# Recognition of ribosomal protein bL21 by a nanobody

The target was bL21, a protein of the large subunit of the bacterial ribosome. The site consisted mainly of β-strands and adjoining loops, with a mixture of nonpolar and charged side chains.

Target sequence: MFAVIKTGGKQYKVAENDVIAVETLGVEPGATVEFEPLMVGTADGVKIGAPVVAGAKVTAEVVDLVRTRRVLIFKKTRRKGYRRLNGHRQSLAKIRVTSISA

Starting nanobody: EVQLVESGGGLVQPGGSLRLSCAASGFTGEYYMDSWVRQAPGKGLEWIGRIISPYMKAYNPSLKSLVTISRDNSKNTLYLQMNSLRAEDTATYYCAREEGYYDEYDGLHIYEDEYWGQGTTVTVSS

A model of the two together, with the target as the first chain:
């Protein structure tokens, strides 16, 4: 059984126990992460979502955080008077897929 | 002006279920990361869960079996479903929102501002 999940503008084909690095913000190691998959493949066939497969779920555990470099915003926003526009929080998390249900 | 308003709190018996709502208004951003947090009397803040994107949620692992978070974008409303409530789940429950945007080159960016509701109180008692 496999699933395709989307996060951070990227798609990942995953199976149970796979470890992948994904963009995630504000989570700590040990946190449980859930995805609504775009596709699930089983022995009976493939379900394709529009945009997600209703009722399907991919569960993962955050194993570790992998920090990325600070990203400087070249152009400040004009929508609001945000006070800190030259930097932002960005981190990657290694997650281990613990289950896929369809 | 932006606003988050929690509702649905009250008295519930042990073993009961409750759904809390958080109505959001006045937000004009592109992406929202939304969280549920609680504070039991005399205790610190305890993170419950977060909606990171339409496809991704994260939960406090000690609460995962008891709670489900969701968001209805058409109603601009966040939900917290709690089941099998215990006396230790007595707390004030808050929703919080961070705004952000996706950059096709650099991924998700979150502005530093964080907005909080006033909270709704849940009491689990027989």
């Amino acid at each position: 059984m496999f699933a395709v999940i989307k996060t951070g503008g990227k798609q990942y084909k995953v199976a149970e126990n796979d470890v992948i690095a994904v963009e995630t913000l504000g989570v700590e190691p040990g946190a449980t992460v859930e995805f609504e998959p775009l596709m699930v493949g089983t022995a009976d066939g493939v379900k394709i979502g529009a945009p997600v497969v209703a009722g399907a779920k991919v569960t993962a555990e955050v194993v570790d955080l992998v920090r990325t470099r600070r990203v400087l915003i070249f152009k400040k926003t004009r929508r609001k008077g945000y006070r800190r526009l030259n930097g932002h929080r960005q981190s990657l998390a290694k997650i281990r897929v613990t289950s896929i249900s369809a | 002006e932006v606003q988050l308003v929690e509702s649905g709190g009250g008295l519930v018996q042990p073993g009961g279920s409750l759904r809390l709502s958080c109505a959001a208004s006045g937000f004009t951003g592109e992406y929202y990361m939304d969280s549920w947090v609680r504070q039991a009397p005399g205790k610190g803040l305890e993170w419950i869960g977060r909606i990171i994107s339409p496809y991704m949620k994260a939960y406090n692992p000690s609460l995962k079996s008891l709670v489900t978070i969701s968001r209805d974008n058409s109603k601009n409303t966040l939900y917290l479903q709690m089941n099998s409530l215990r006396a230790e789940d007595t707390a004030t429950y808050y929703c919080a929102r961070e705004e952000g945007y996706y950059d096709e080159y650099d991924g998700l960016h979150i502005y530093e501002d964080e907005y909080w509701g006033q909270g709704t109180t849940v009491t689990v008692s027989s």

Residues are numbered sequentially along each chain, not by an antibody scheme. All structures and outcomes described here were computed from models of the interface, and none was measured.

## CDR1 and the CDR2 strand

In step 1, Met33Arg in CDR1 was predicted to be neutral. The nanobody could not be placed reliably on the target with either residue, and the starting design remained the baseline.

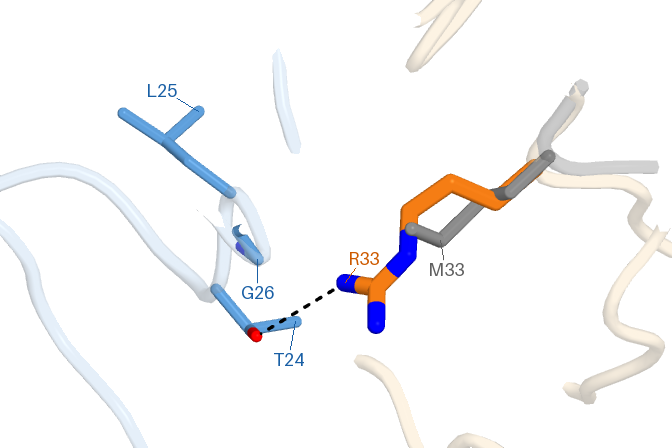
Met33Arg near target Thr24, Leu25 and Gly26, with the old side chain gray, the new one orange and the target's residues blue. Throughout, dashed lines are the polar contacts of just the one model drawn; the discussion ignores those that don't recur across predictions.

Step 2, Met56Ile in CDR2, increased predicted affinity and became the baseline. The nanobody now had a defined position, with Ile56 resting against target Thr7 and Phe35. A compact, β-branched side chain probably suited this patch better than flexible methionine.

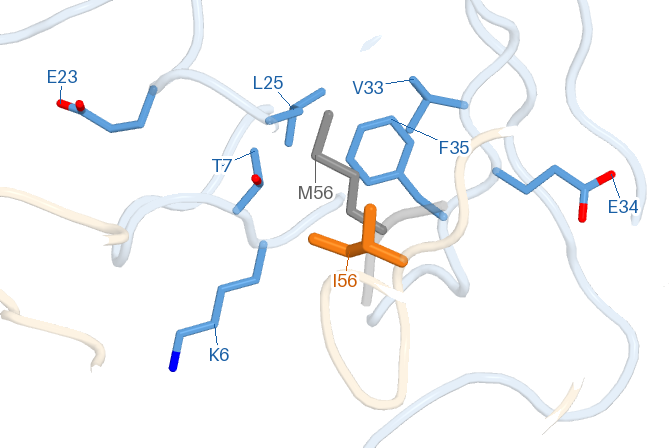
Met56Ile with target Thr7, Leu25, Val33 and Phe35.

Step 3 combined Ala58Tyr in CDR2 with Tyr101Asn in CDR3, for a large predicted loss. Ala58 had lain against target Val33, while Tyr101 had only grazed target Arg84; the variant had no dependable binding geometry. Crowding at position 58 was plausible, but neither change was tested alone.

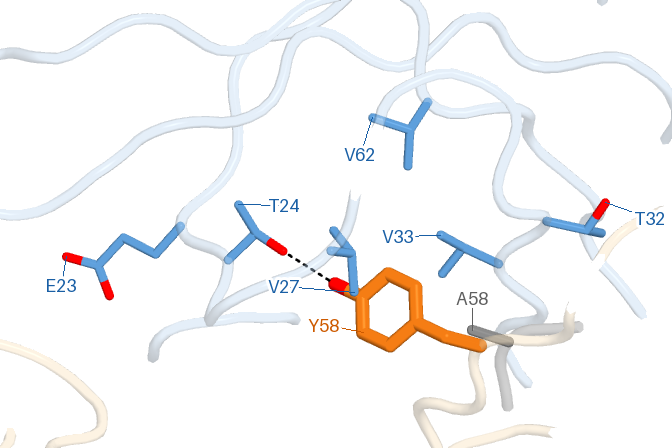
Ala58Tyr near target Val27, Thr32 and Val33.

With Tyr59Arg in step 4, predicted affinity was lower. Tyr59, in CDR2, had made a main-chain hydrogen bond to the backbone of target Thr32 and leaned on target Glu34. Although arginine could in principle pair with that glutamate, the nanobody's placement became uncertain.

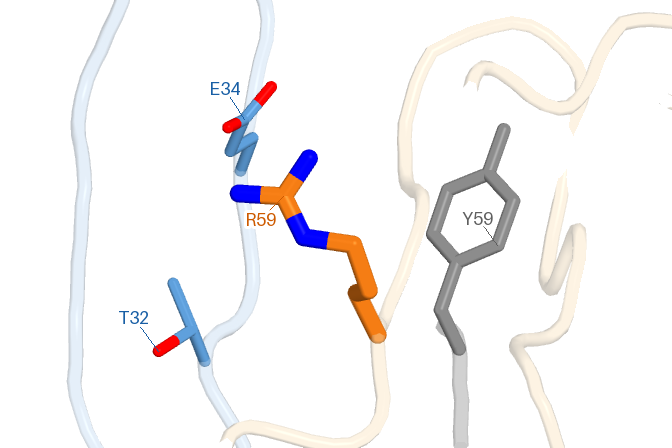
Tyr59Arg beside target Thr32 and Glu34.

Ile56Asn, step 5, was predicted to be strongly deleterious. The defined arrangement against target Thr7 and Phe35 disappeared. Asparagine is close to isoleucine in size, so the likely cost was putting a polar amide against a largely nonpolar surface.

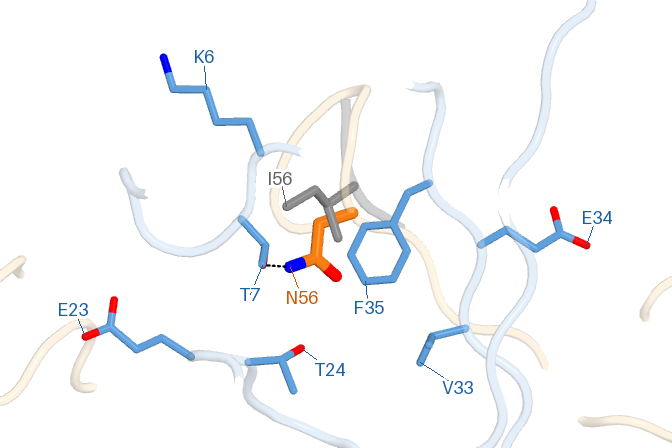
Ile56Asn with target Thr7, Val33 and Phe35.

## CDR3 and the CDR2 strand

Step 6 paired Ala58Leu with Tyr111Glu in CDR3, and predicted affinity decreased sharply. Ala58 had contacted target Val33 and Tyr111 had brushed target Arg83, but the variant could not be positioned with confidence. Both variants that enlarged residue 58 thus fared badly, suggesting limited room, although each carried a second change.

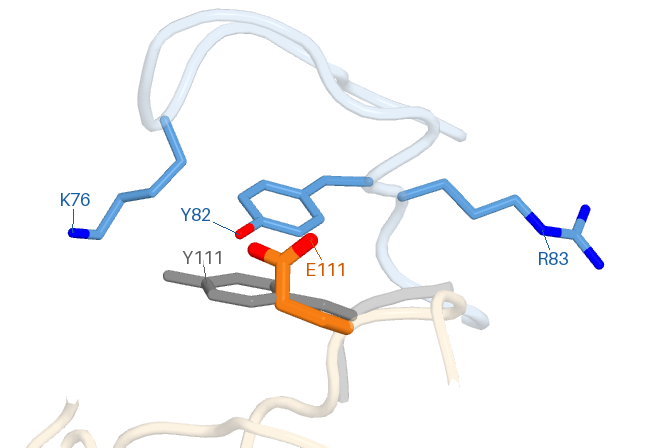
Tyr111Glu, laid onto the earlier design's pose, near target Lys76, Tyr82 and Arg83.

The CDR3 changes of step 7, Tyr102Leu and Tyr105Thr, were predicted to be harmless but were not kept. The nanobody shifted, yet leucine met target Gly8 as tyrosine had, and neither residue at position 105 had a lasting contact. Neither ring appeared essential in this baseline.

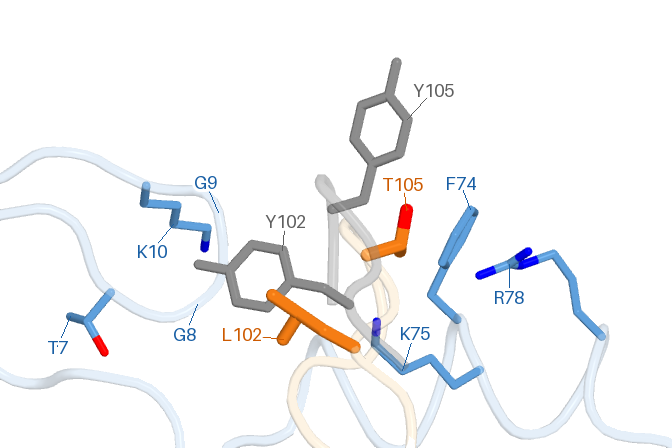
Tyr102Leu and Tyr105Thr with target Gly8, Gly9, Phe74 and Lys75.

In step 8, Asp106Tyr and His109Gly, also in CDR3, left predicted affinity about the same, and the baseline stood. Asp106 had only skimmed target Glu23 and Gln90, whereas Tyr106 lay on target Val71 and Ile73 in a shifted complex. Glycine gave up the hydrogen bond and packing between His109 and target Arg84, so the effects may have cancelled.

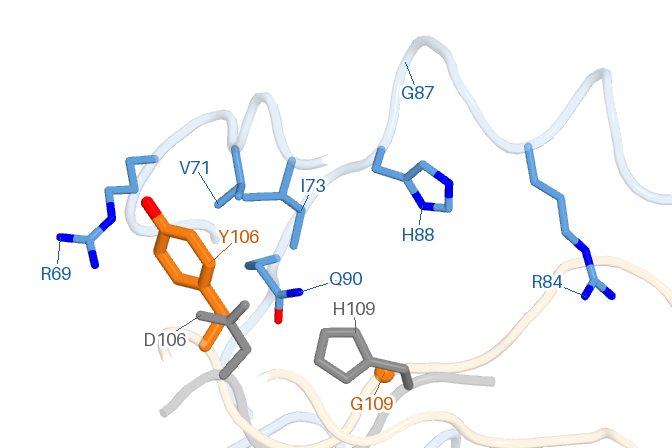
Asp106Tyr and His109Gly with target Val71, Ile73, Arg84 and Gln90.

## The target surface from Thr24 to Glu36

Step 9, Tyr59Thr, brought a large predicted loss. No reliable arrangement replaced the contacts with target Thr32 and Glu34. Threonine favors strands and has the same backbone groups, so this result, like that of arginine, pointed to a need for the aromatic ring.

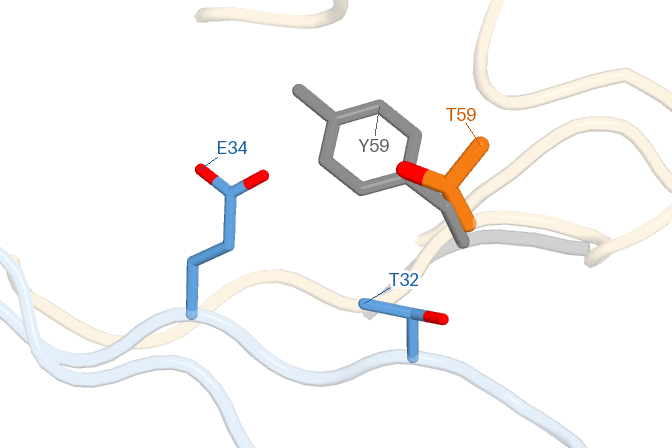
Tyr59Thr beside target Thr32 and Glu34.

Step 10 joined Met33Arg with Tyr59Phe for a predicted gain, and both entered the baseline. Met33 had lacked a steady partner; in the repositioned complex, Arg33 hydrogen-bonded to target Thr24 and lay along target Leu25. Phe59 preserved the backbone bond to target Thr32 and the packing against target Glu34, suggesting that the hydroxyl was dispensable. The gain could not be assigned to either change, since Met33Arg had been tested alone only before Ile56 was present.

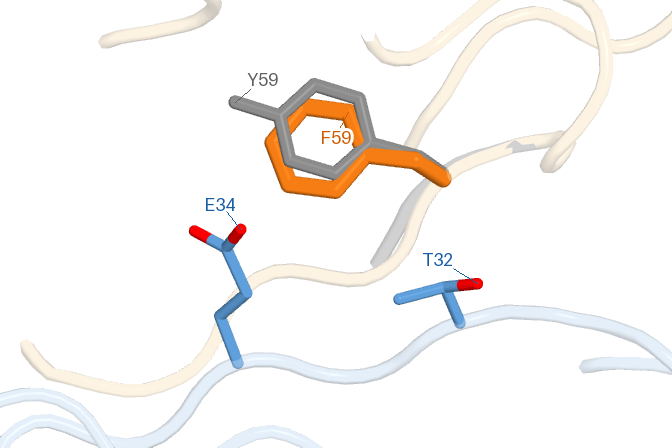
Tyr59Phe beside target Thr32 and Glu34.

Arg33Gln and the CDR3 change Asp113Met, in step 11, were together predicted to be harmful. Gln33 lost the hydrogen bond to target Thr24 and scarcely reached target Leu25. The nanobody moved, and its Tyr55 left target Pro51. Position 113 had no steady contact before or after, making the shorter side chain at 33 the likelier, though unproven, cause.

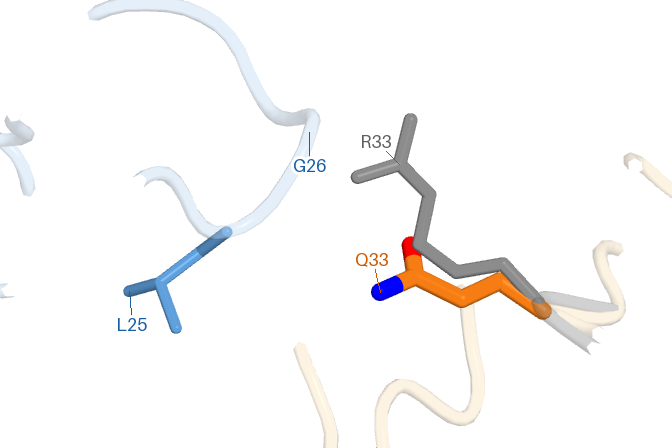
Arg33Gln near target Leu25 and Gly26, with the old binder laid onto the new pose.

After the reversion Ile56Met in step 12, predicted affinity was much lower. Methionine still reached target Phe35 but exchanged target Thr7 for Leu25 and Val33. Binder Tyr55 lost target Glu36 and Pro51, and binder Ala58 lost target Val33, although binder Pro61 gained target Ala31. The longer side chain apparently found its own contacts at its neighbors' expense.

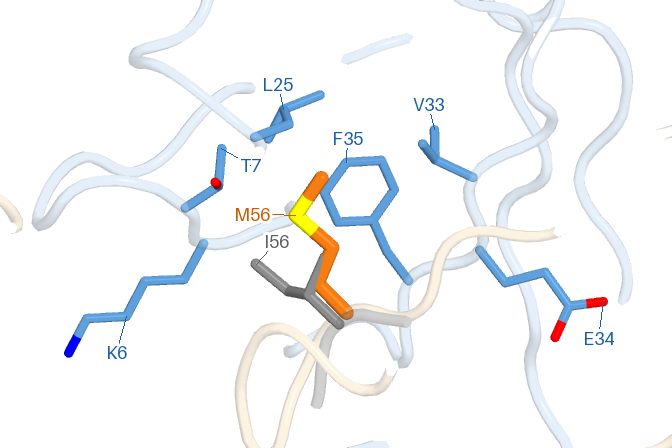
Ile56Met with target Thr7, Leu25, Val33 and Phe35.

## The CDR3 and CDR2 contact surfaces

His109Tyr, step 13, was predicted to be neutral and was not retained. Histidine had by then been resting on target Val71; as the complex adjusted, tyrosine met target Gly8 instead, and binder Leu108 reached target Glu23. This looked like an exchange of comparable contacts.

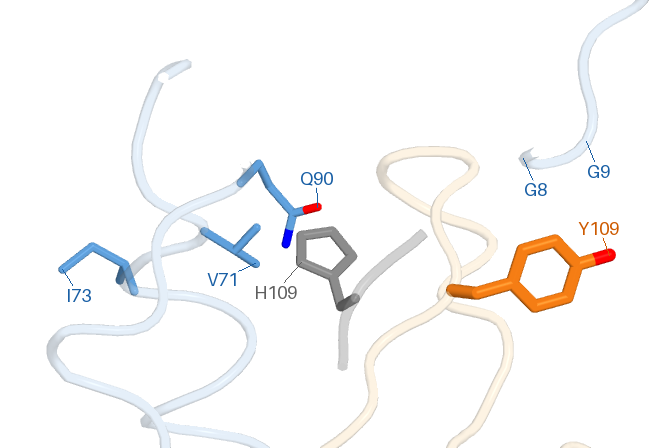
His109Tyr with target Gly8, Val71 and Ile73.

In step 14, Ile56Trp with Glu112Gly in CDR3 greatly decreased predicted affinity, leaving no well-defined complex. Ile56 had fitted against target Thr7 and Phe35, whereas Glu112 had made only glancing contact with target Asn86 and Gly87. An oversized indole would agree with the other results at position 56, but glycine might also have loosened CDR3.

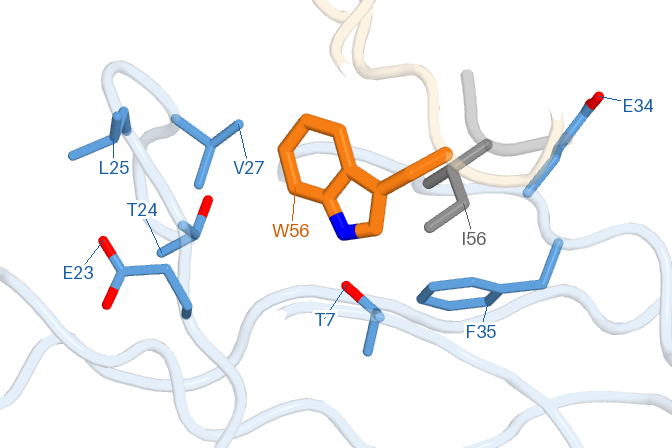
Ile56Trp with target Thr7, Leu25 and Phe35.

Step 15, Arg50Leu in CDR2 with Tyr115Met in CDR3, was predicted to be very harmful, and the binding geometry became uncertain. Arg50 had covered target Gly26 and hydrogen-bonded to its backbone, which a leucine side chain cannot do. Tyr115 had no persistent contact, so suspicion fell on position 50, although its effect was not isolated.

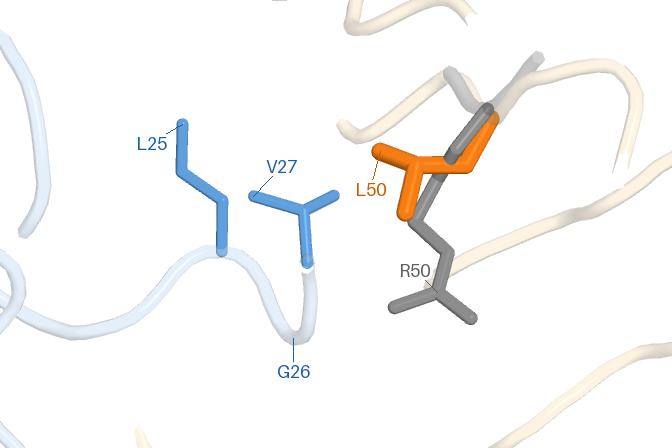
Arg50Leu near target Leu25, Gly26 and Val27.

Asp106Ser, step 16, was predicted to be beneficial and became the baseline. Asp106 had pressed against target Val71 and made a backbone hydrogen bond to target Gln90; serine only brushed target Val71, Leu72 and Ile73. As the nanobody resettled, however, its Asp103 met target Ile73 and hydrogen-bonded to the backbone of target Phe74, while its Tyr105 reached target Leu72. The small, uncharged residue probably helped by letting its neighbors approach the strand.

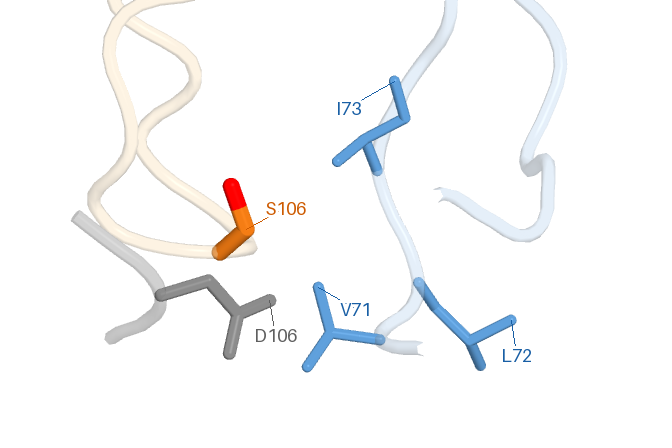
Asp106Ser beside target Val71, Leu72 and Ile73.

## The interface as a whole

The best design carried Met33Arg, Met56Ile, Tyr59Phe and Asp106Ser. Its predicted affinity was far higher than that of the start, and its interface was modelled with confidence.

Final nanobody: EVQLVESGGGLVQPGGSLRLSCAASGFTGEYYRDSWVRQAPGKGLEWIGRIISPYIKAFNPSLKSLVTISRDNSKNTLYLQMNSLRAEDTATYYCAREEGYYDEYSGLHIYEDEYWGQGTTVTVSS

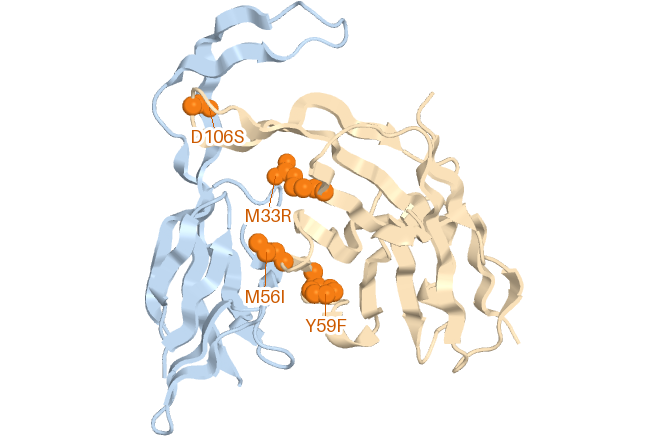
The whole final complex, with the target pale blue, the binder pale orange and the side chains that differ from the start as orange spheres.

The predictions favored a binder that paired CDR2 with a target strand, the backbones of binder Tyr55, Lys57 and Phe59 bonding to target Glu36, Glu34 and Thr32. Along this stretch they preferred isoleucine at 56, an aromatic ring at 59 and, less certainly, a small residue at 58. Arginines at binder positions 33 and 50 appeared to suit target Leu25 and Gly26, although that evidence came from paired changes, and Arg33 ultimately kept its packing without the hydrogen bond.

CDR3 tolerated more variation, at positions 102, 105 and 109, and fared best with small, neutral serine at 106. In the final model it spread along target Leu72 to Lys76, and binder Glu112 and Asp113 formed salt bridges with target Lys75 and Arg78, whose value was not tested separately. The predictions argued against methionine or asparagine at binder position 56 and against removing the ring at 59. More tentatively, they disfavored added bulk at 56 or 58 and the loss of either arginine.